Mutating a minibinder against a CinA C-terminal domain-containing protein

We begin with an 83-residue minibinder that lays its first strand alongside a strand of the target and rests its first helix on the neighbouring surface. The target is a CinA C-terminal domain-containing protein from Bdellovibrionales, or possibly one domain of it. Every structure and every change in binding here comes from computation, not experiment.

The target sequence is MSNLASKVNKLKERFEIRGLTLSCAESCTGGLLSATISSQPGISSFFLGAIVSYHRSFKNKILQVPLSLLDVVGEVSLPVATKMAQGARAVTGSNWAVAITGVAGPTGGTLDKPVGLVCFAIAGPGFSISEIKKFDKNLMREEIQRLSVEYALDLLLKCTM

The starting design is DNDPALQRKAQAALVRIVALAAKILKDQDFKDGDETKIYAEWPLFSEKTGKDKKLVVNIVYRVENGIGVATVRHKIVPKDADN

Predicted structure:
């Protein structure tokens, strides 16, 4: 059983026991987090689905991220990641949501927001928390995406203990 | 301002947020010079004013010379405030 599958099954067991539900808001991972979660049997018991808000218009129109915020701090930022997770909770009615927004590369990086910079957010009952990670910019796009999925699962496990 | 009940709730939330942040950071493999940031929100309600508020917490964690140092800043703001 793969490392990712083990993490998903641990979440499934925890959420099922507590009667809790999960949704995702993805950007740079393009749906890979939701695909990883849904690859395991029986996840419909807790997993409601995902919103792939790749373009800023989806972040605004679907996840309710203010355009003014997007303009001021950019799509790859802790405030936007936080709003994405909160938006996913609001739209889907899930108890928990996880959001990922970042620069998977190989292009699209800037000095301020280089390739490998990824923001994560968790929103749950009674709070939200977000973290910024800086993966090695020389990694392949697919590896940055995979590491982002893995870290999102780890963060969920830590926040829902 | 002069809202001791709100301040007590905010302080309790801050303790919980800092504890979670420590758990998040504990198992990571940080190198000298690494820096990471954590941002958190916790909803609050002011009984004094009848208004929804939130505790906002910003944590900057930095490792230098094998020593990790966290700087924690927090404030209470209106529910709809952007940071």
């Amino acid at each position: 059983m793969s490392n990712l599958a083990s993490k998903v099954n641990k979440l499934k067991e925890r959420f099922e026991i507590r009667g809790l539900t999960l949704s995702c808001a993805e950007s740079c991972t393009g749906g890979l987090l939701s695909a990883t979660i849904s690859s395991q049997p029986g996840i419909s018991s807790f997993f409601l689905g995902a919103i792939v808000s790749y373009h800023r218009s989806f972040k605004n129109k679907i996840l309710q991220v203010p355009l003014s915020l997007l303009d001021v701090v950019g799509e790859v930022s802790l405030p936007v990641a936080t709003k994405m997770a909160q938006g996913a909770r609001a739209v889907t009615g899930s108890n928990w949501a996880v959001a990922i927004t970042g620069v998977a590369g190989p292009t699209g990086g800037t000095l301020d927001k280089p390739v490998g910079l990824v923001c994560f957010a968790i929103a749950g009952p009674g709070f939200s928390i977000s973290e910024i990670k800086k993966f090695d910019k020389n990694l392949m796009r697919e590896e940055i995406q995979r590491l982002s999925v893995e870290y999102a699962l780890d963060l969920l496990l830590k926040c829902t203990m | 301002d002069n809202d001791p009940a709100l301040q007590r709730k905010a302080q309790a939330a801050l303790v919980r947020i800092v504890a979670l942040a420590a758990k998040i950071l504990k198992d990571q493999d940080f190198k000298d010079g690494d820096e990471t940031k954590i941002y958190a929100e916790w909803p609050l309600f002011s009984e004094k004013t009848g208004k929804d508020k939130k505790l906002v917490v910003n944590i900057v964690y930095r490792v230098e010379n094998g020593i990790g140092v966290a700087t924690v800043r927090h404030k209470i703001v209106p529910k709809d405030a952007d940071n």

The binder's K37, Y39 and E41 pair, backbone to backbone, with the target's I132, S130 and S128. From the binder's helix, L20 and I24 cover a hydrophobic patch made by the target's F127, I129, L155 and C159, while Q28, in the loop that follows, reaches a polar cluster. Each trial mutates the best design so far, which we call the incumbent.

Our first trial is E41N. The binder's E41, besides pairing with the target strand, hydrogen bonds to the target's Q86. The mutant is a poorer predicted binder. Asparagine keeps the backbone pairing but trades Q86 for another bond to S128, and several contacts elsewhere slip. It is probably too short to reach Q86.

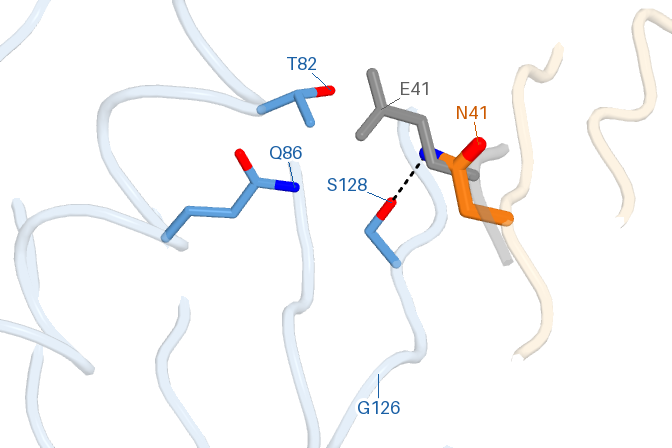
E41N near the target's Q86 and S128, with the old side chain gray, the new one orange and target residues blue. Each close-up shows one of several predicted models, with close polar atoms joined by dashes; a bond that most other predictions lack is treated as absent in the text.

Next comes K23Y/I24N, in the helix. K23 lies against the target's M161, while I24 touches I129 and L155 and bonds through its backbone to K158. The modelled interaction gets much weaker, and no reliable bound arrangement emerges. Putting polar asparagine on a hydrophobic patch is a plausible cause, though we cannot separate it from the tyrosine.

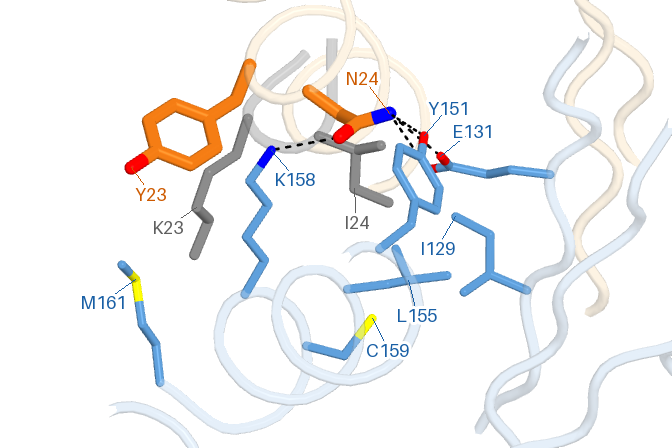
K23Y/I24N with the target's I129, L155, K158 and M161.

K23R/D82N changes the same lysine beside the target's M161, along with a tail aspartate that only grazes the target's L69 and K83. This pair outperforms in silico and becomes the incumbent. R23 keeps M161 and also leans on the target's K158, while N82 remains marginal. Arginine's broader end may offer more packing surface, but removing the tail's negative charge could also contribute.

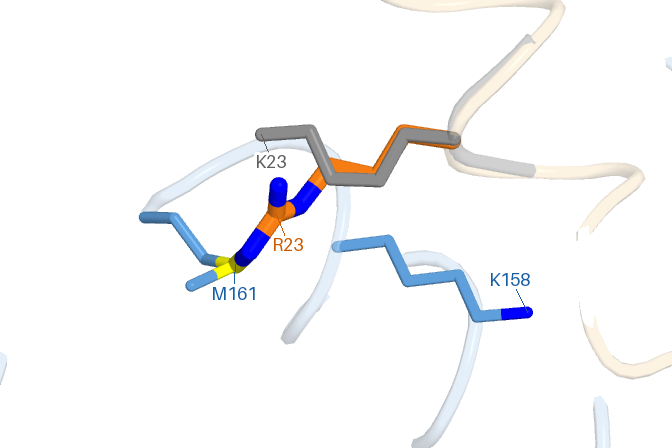
K23R beside the target's K158 and M161.

Now consider Q28E/Y39R. Q28 hydrogen bonds to the target's E131, K133 and Y151, and the ring of Y39 rests on the target's L78 and T82. The result is a far poorer predicted binder that cannot be placed with confidence. Glutamate may be repelled by E131, and arginine brings charge where a ring met leucine. Either could be responsible.

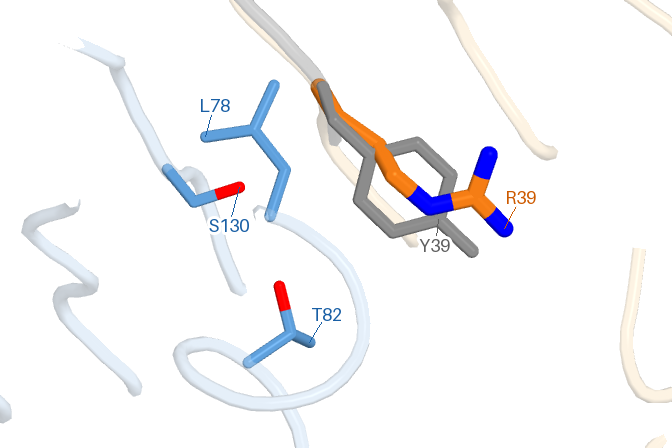
Y39R laid onto the earlier design's pose, with the target's L78, T82 and S130.

L20P replaces the helix leucine that contacts the target's F127, I129 and C159. It underperforms badly in silico, with no convincing docked position. Proline lacks the backbone hydrogen a helix needs, so it probably distorts the helix as well as giving up leucine's packing.

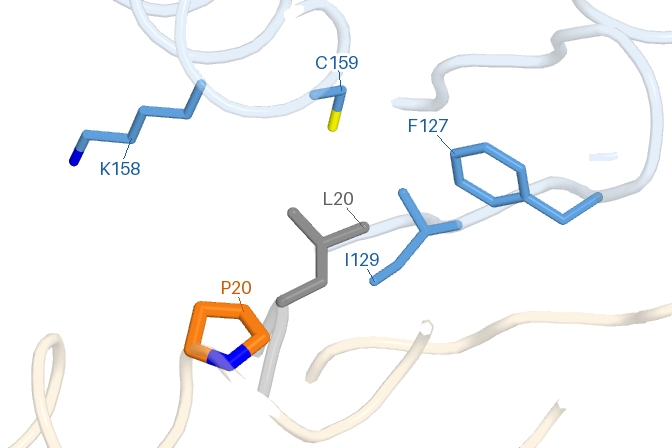
L20P laid onto the earlier design's pose, near the target's F127, I129 and C159.

On the strand, I38A changes a residue that sits against the target's I129 and E131. Here the modelled interaction weakens sharply, and the binder's placement becomes uncertain. A lone methyl group likely leaves a gap where isoleucine filled the interface.

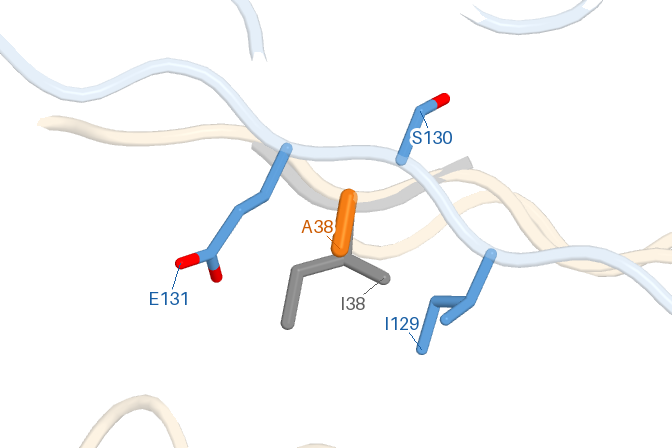
I38A opposite the target's I129, S130 and E131.

With Y39H we return to the ring on the target's L78 and T82. The variant is a much poorer predicted binder. Yet histidine keeps both contacts and the backbone bonds to S130. The losses appear in the binder's helix, where R23 leaves the target's K158 and I24 leaves I129. A smaller, more polar ring may seat less well, but the contacts hardly explain so large a drop.

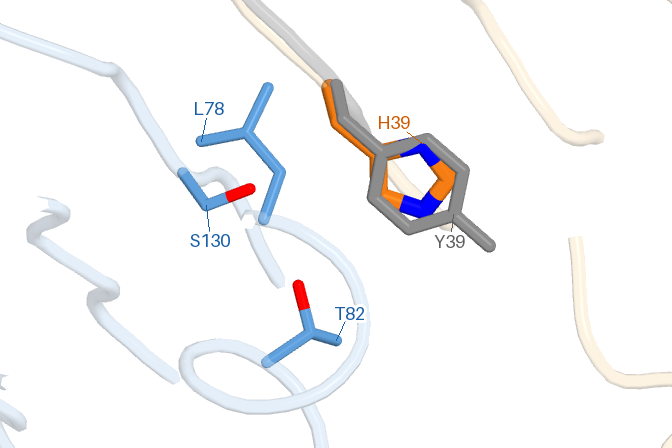
Y39H with the target's L78, T82 and S130.

K37R alters a residue whose backbone pairs with the target's I132. Predicted binding is essentially unchanged, so the incumbent stays. Arginine keeps the pairing, as we might expect of a backbone bond, although R23 loses its touch on the target's K158.

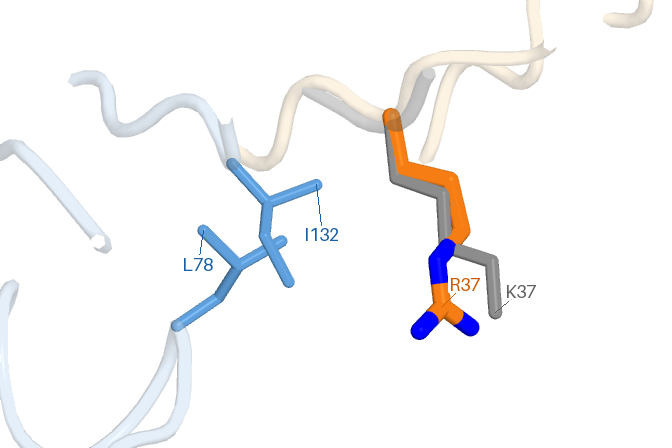
K37R near the target's L78 and I132.

D29P/V69R changes a loop residue and a third-strand residue, neither in steady contact with the target. The modelled interaction gets stronger, and both mutations are carried forward. Neither new residue makes a lasting contact, and R23 stops packing against the target's K158, so the contacts do not explain the gain. Proline might stiffen the loop beside Q28, but its share is unknown.

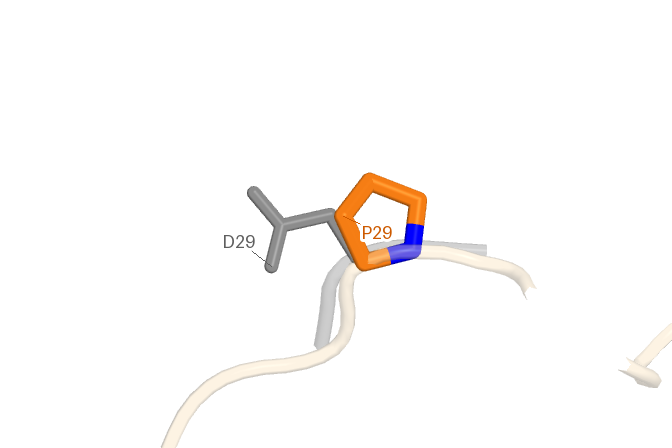
D29P, with no target residue close enough to be drawn.

L20I revisits the leucine on the target's F127, I129 and C159. It performs about as well as the incumbent in silico and is not kept. Isoleucine holds only F127, while the binder's R23 and W42 pick up the target's K158 and G126, respectively. Those gains may offset the lost packing.

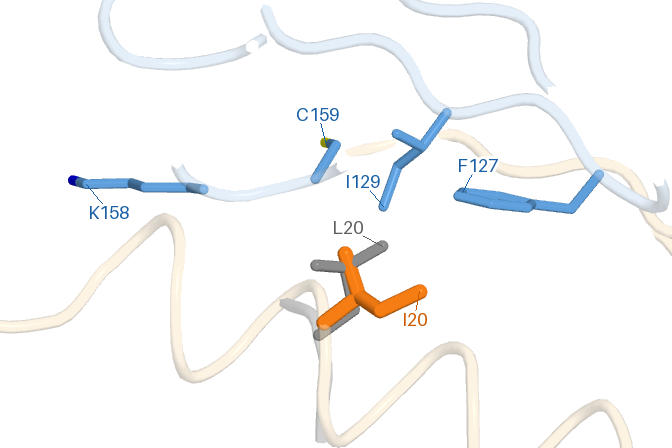
L20I among the target's F127, I129, K158 and C159.

In W42Q/I67K, the tryptophan lies on the target's F127, and the third-strand isoleucine has no steady partner on the target. The modelled interaction holds level, and we keep the incumbent. Glutamine still touches F127 and K67 stays out of the interface, which suggests that position 42 can do without a large aromatic ring.

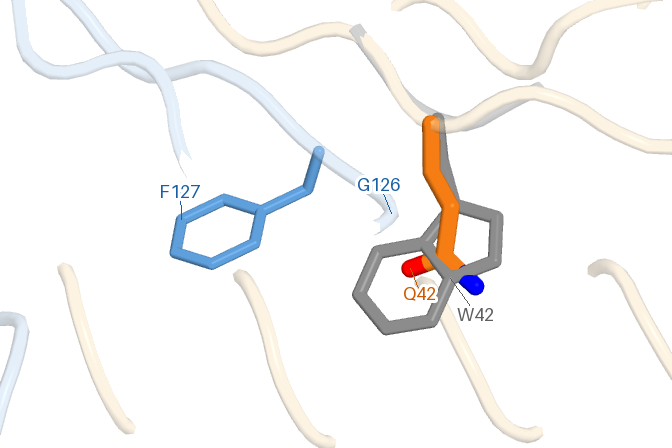
W42Q beside the target's G126 and F127.

P43L changes the next residue along, a proline resting against the target's G126. This is a better predicted binder and becomes the incumbent. Leucine retains the contact and adds a backbone hydrogen bond with G126, although I24 loses the target's I129. Unlike proline, leucine has a backbone hydrogen to donate, so the gain probably comes from extending the strand pairing.

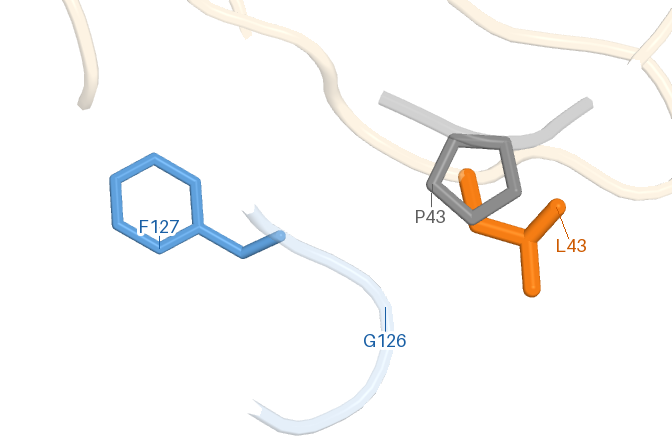
P43L with the target's G126 and F127.

Take R23I/Q28K. By now R23 bonds to the backbone of the target's K158 and touches M161, while Q28 still bonds to the target's E131, K133 and Y151. The pair underperforms by a wide margin in silico. I23 merely packs against K158, losing the hydrogen bond and M161. K28 forms a salt bridge with E131 and keeps Y151, but puts its positive charge near K133. That repulsion, the losses at position 23, or both may outweigh the salt bridge.

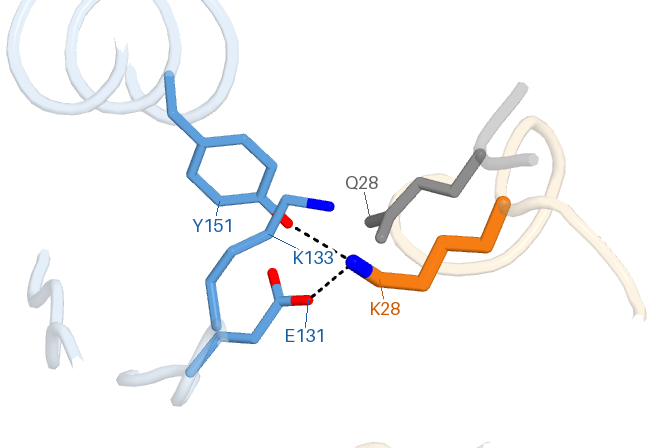
Q28K facing the target's E131, K133 and Y151.

R23F/Y39R replaces the arginine at the target's K158 and M161 and the tyrosine on its L78 and T82. The modelled interaction becomes far weaker, leaving no trustworthy complex to inspect. Both variants containing Y39R fare this way, which casts suspicion on it, though it is never tried alone.

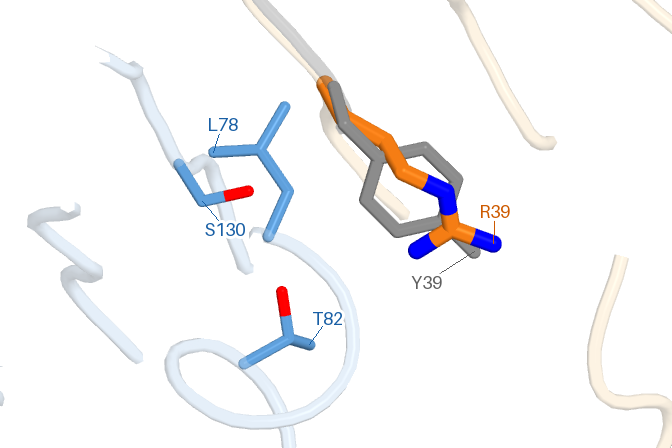
Y39R overlaid on the earlier design's pose, beside the target's L78, T82 and S130.

Y39F/L43V changes that tyrosine on the target's L78 and T82, together with the leucine paired with its G126. Predicted binding stays about the same, and the incumbent stands. F39 keeps the backbone bonds to S130 but loses the packing on L78 and T82, while V43 preserves both contacts with G126. Unless the mutations offset each other, neither the tyrosine hydroxyl nor leucine's exact shape seems essential.

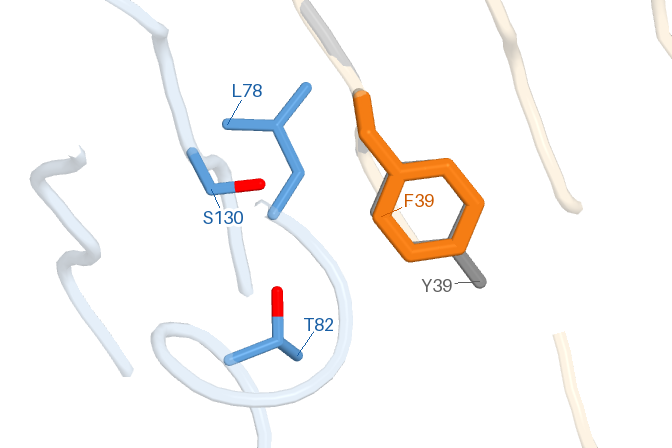
Y39F near the target's L78, T82 and S130.

The best design overall therefore carries K23R/D29P/P43L/V69R/D82N. It is a far better predicted binder than the start, with a confidently modelled interface.

Its sequence is DNDPALQRKAQAALVRIVALAARILKDQPFKDGDETKIYAEWLLFSEKTGKDKKLVVNIVYRVENGIGRATVRHKIVPKDANN

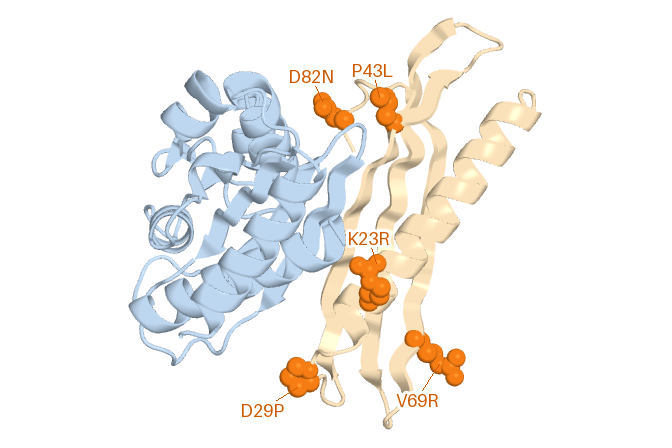
The whole final complex, with the target pale blue, the binder pale orange and side chains that differ from the start as orange spheres.

So what does this target want? The predictions favor a binder strand paired with the target from I132 through to G126, with a residue such as leucine or valine at binder position 43 in place of proline. Along that strand they favor a bulky hydrophobic side chain at 38 over alanine, tyrosine or phenylalanine at 39 over histidine and probably arginine, and glutamate over asparagine at 41. Positions 37 and 42 appear more forgiving.

In the binder's helix, the predictions favor leucine or isoleucine at 20, where proline should be avoided. The remaining preferences come from paired mutations and are less certain: arginine at 23 to reach the target's K158 and M161, a hydrophobic residue at 24, and neutral glutamine at 28, where either charge would meet a like charge on the target.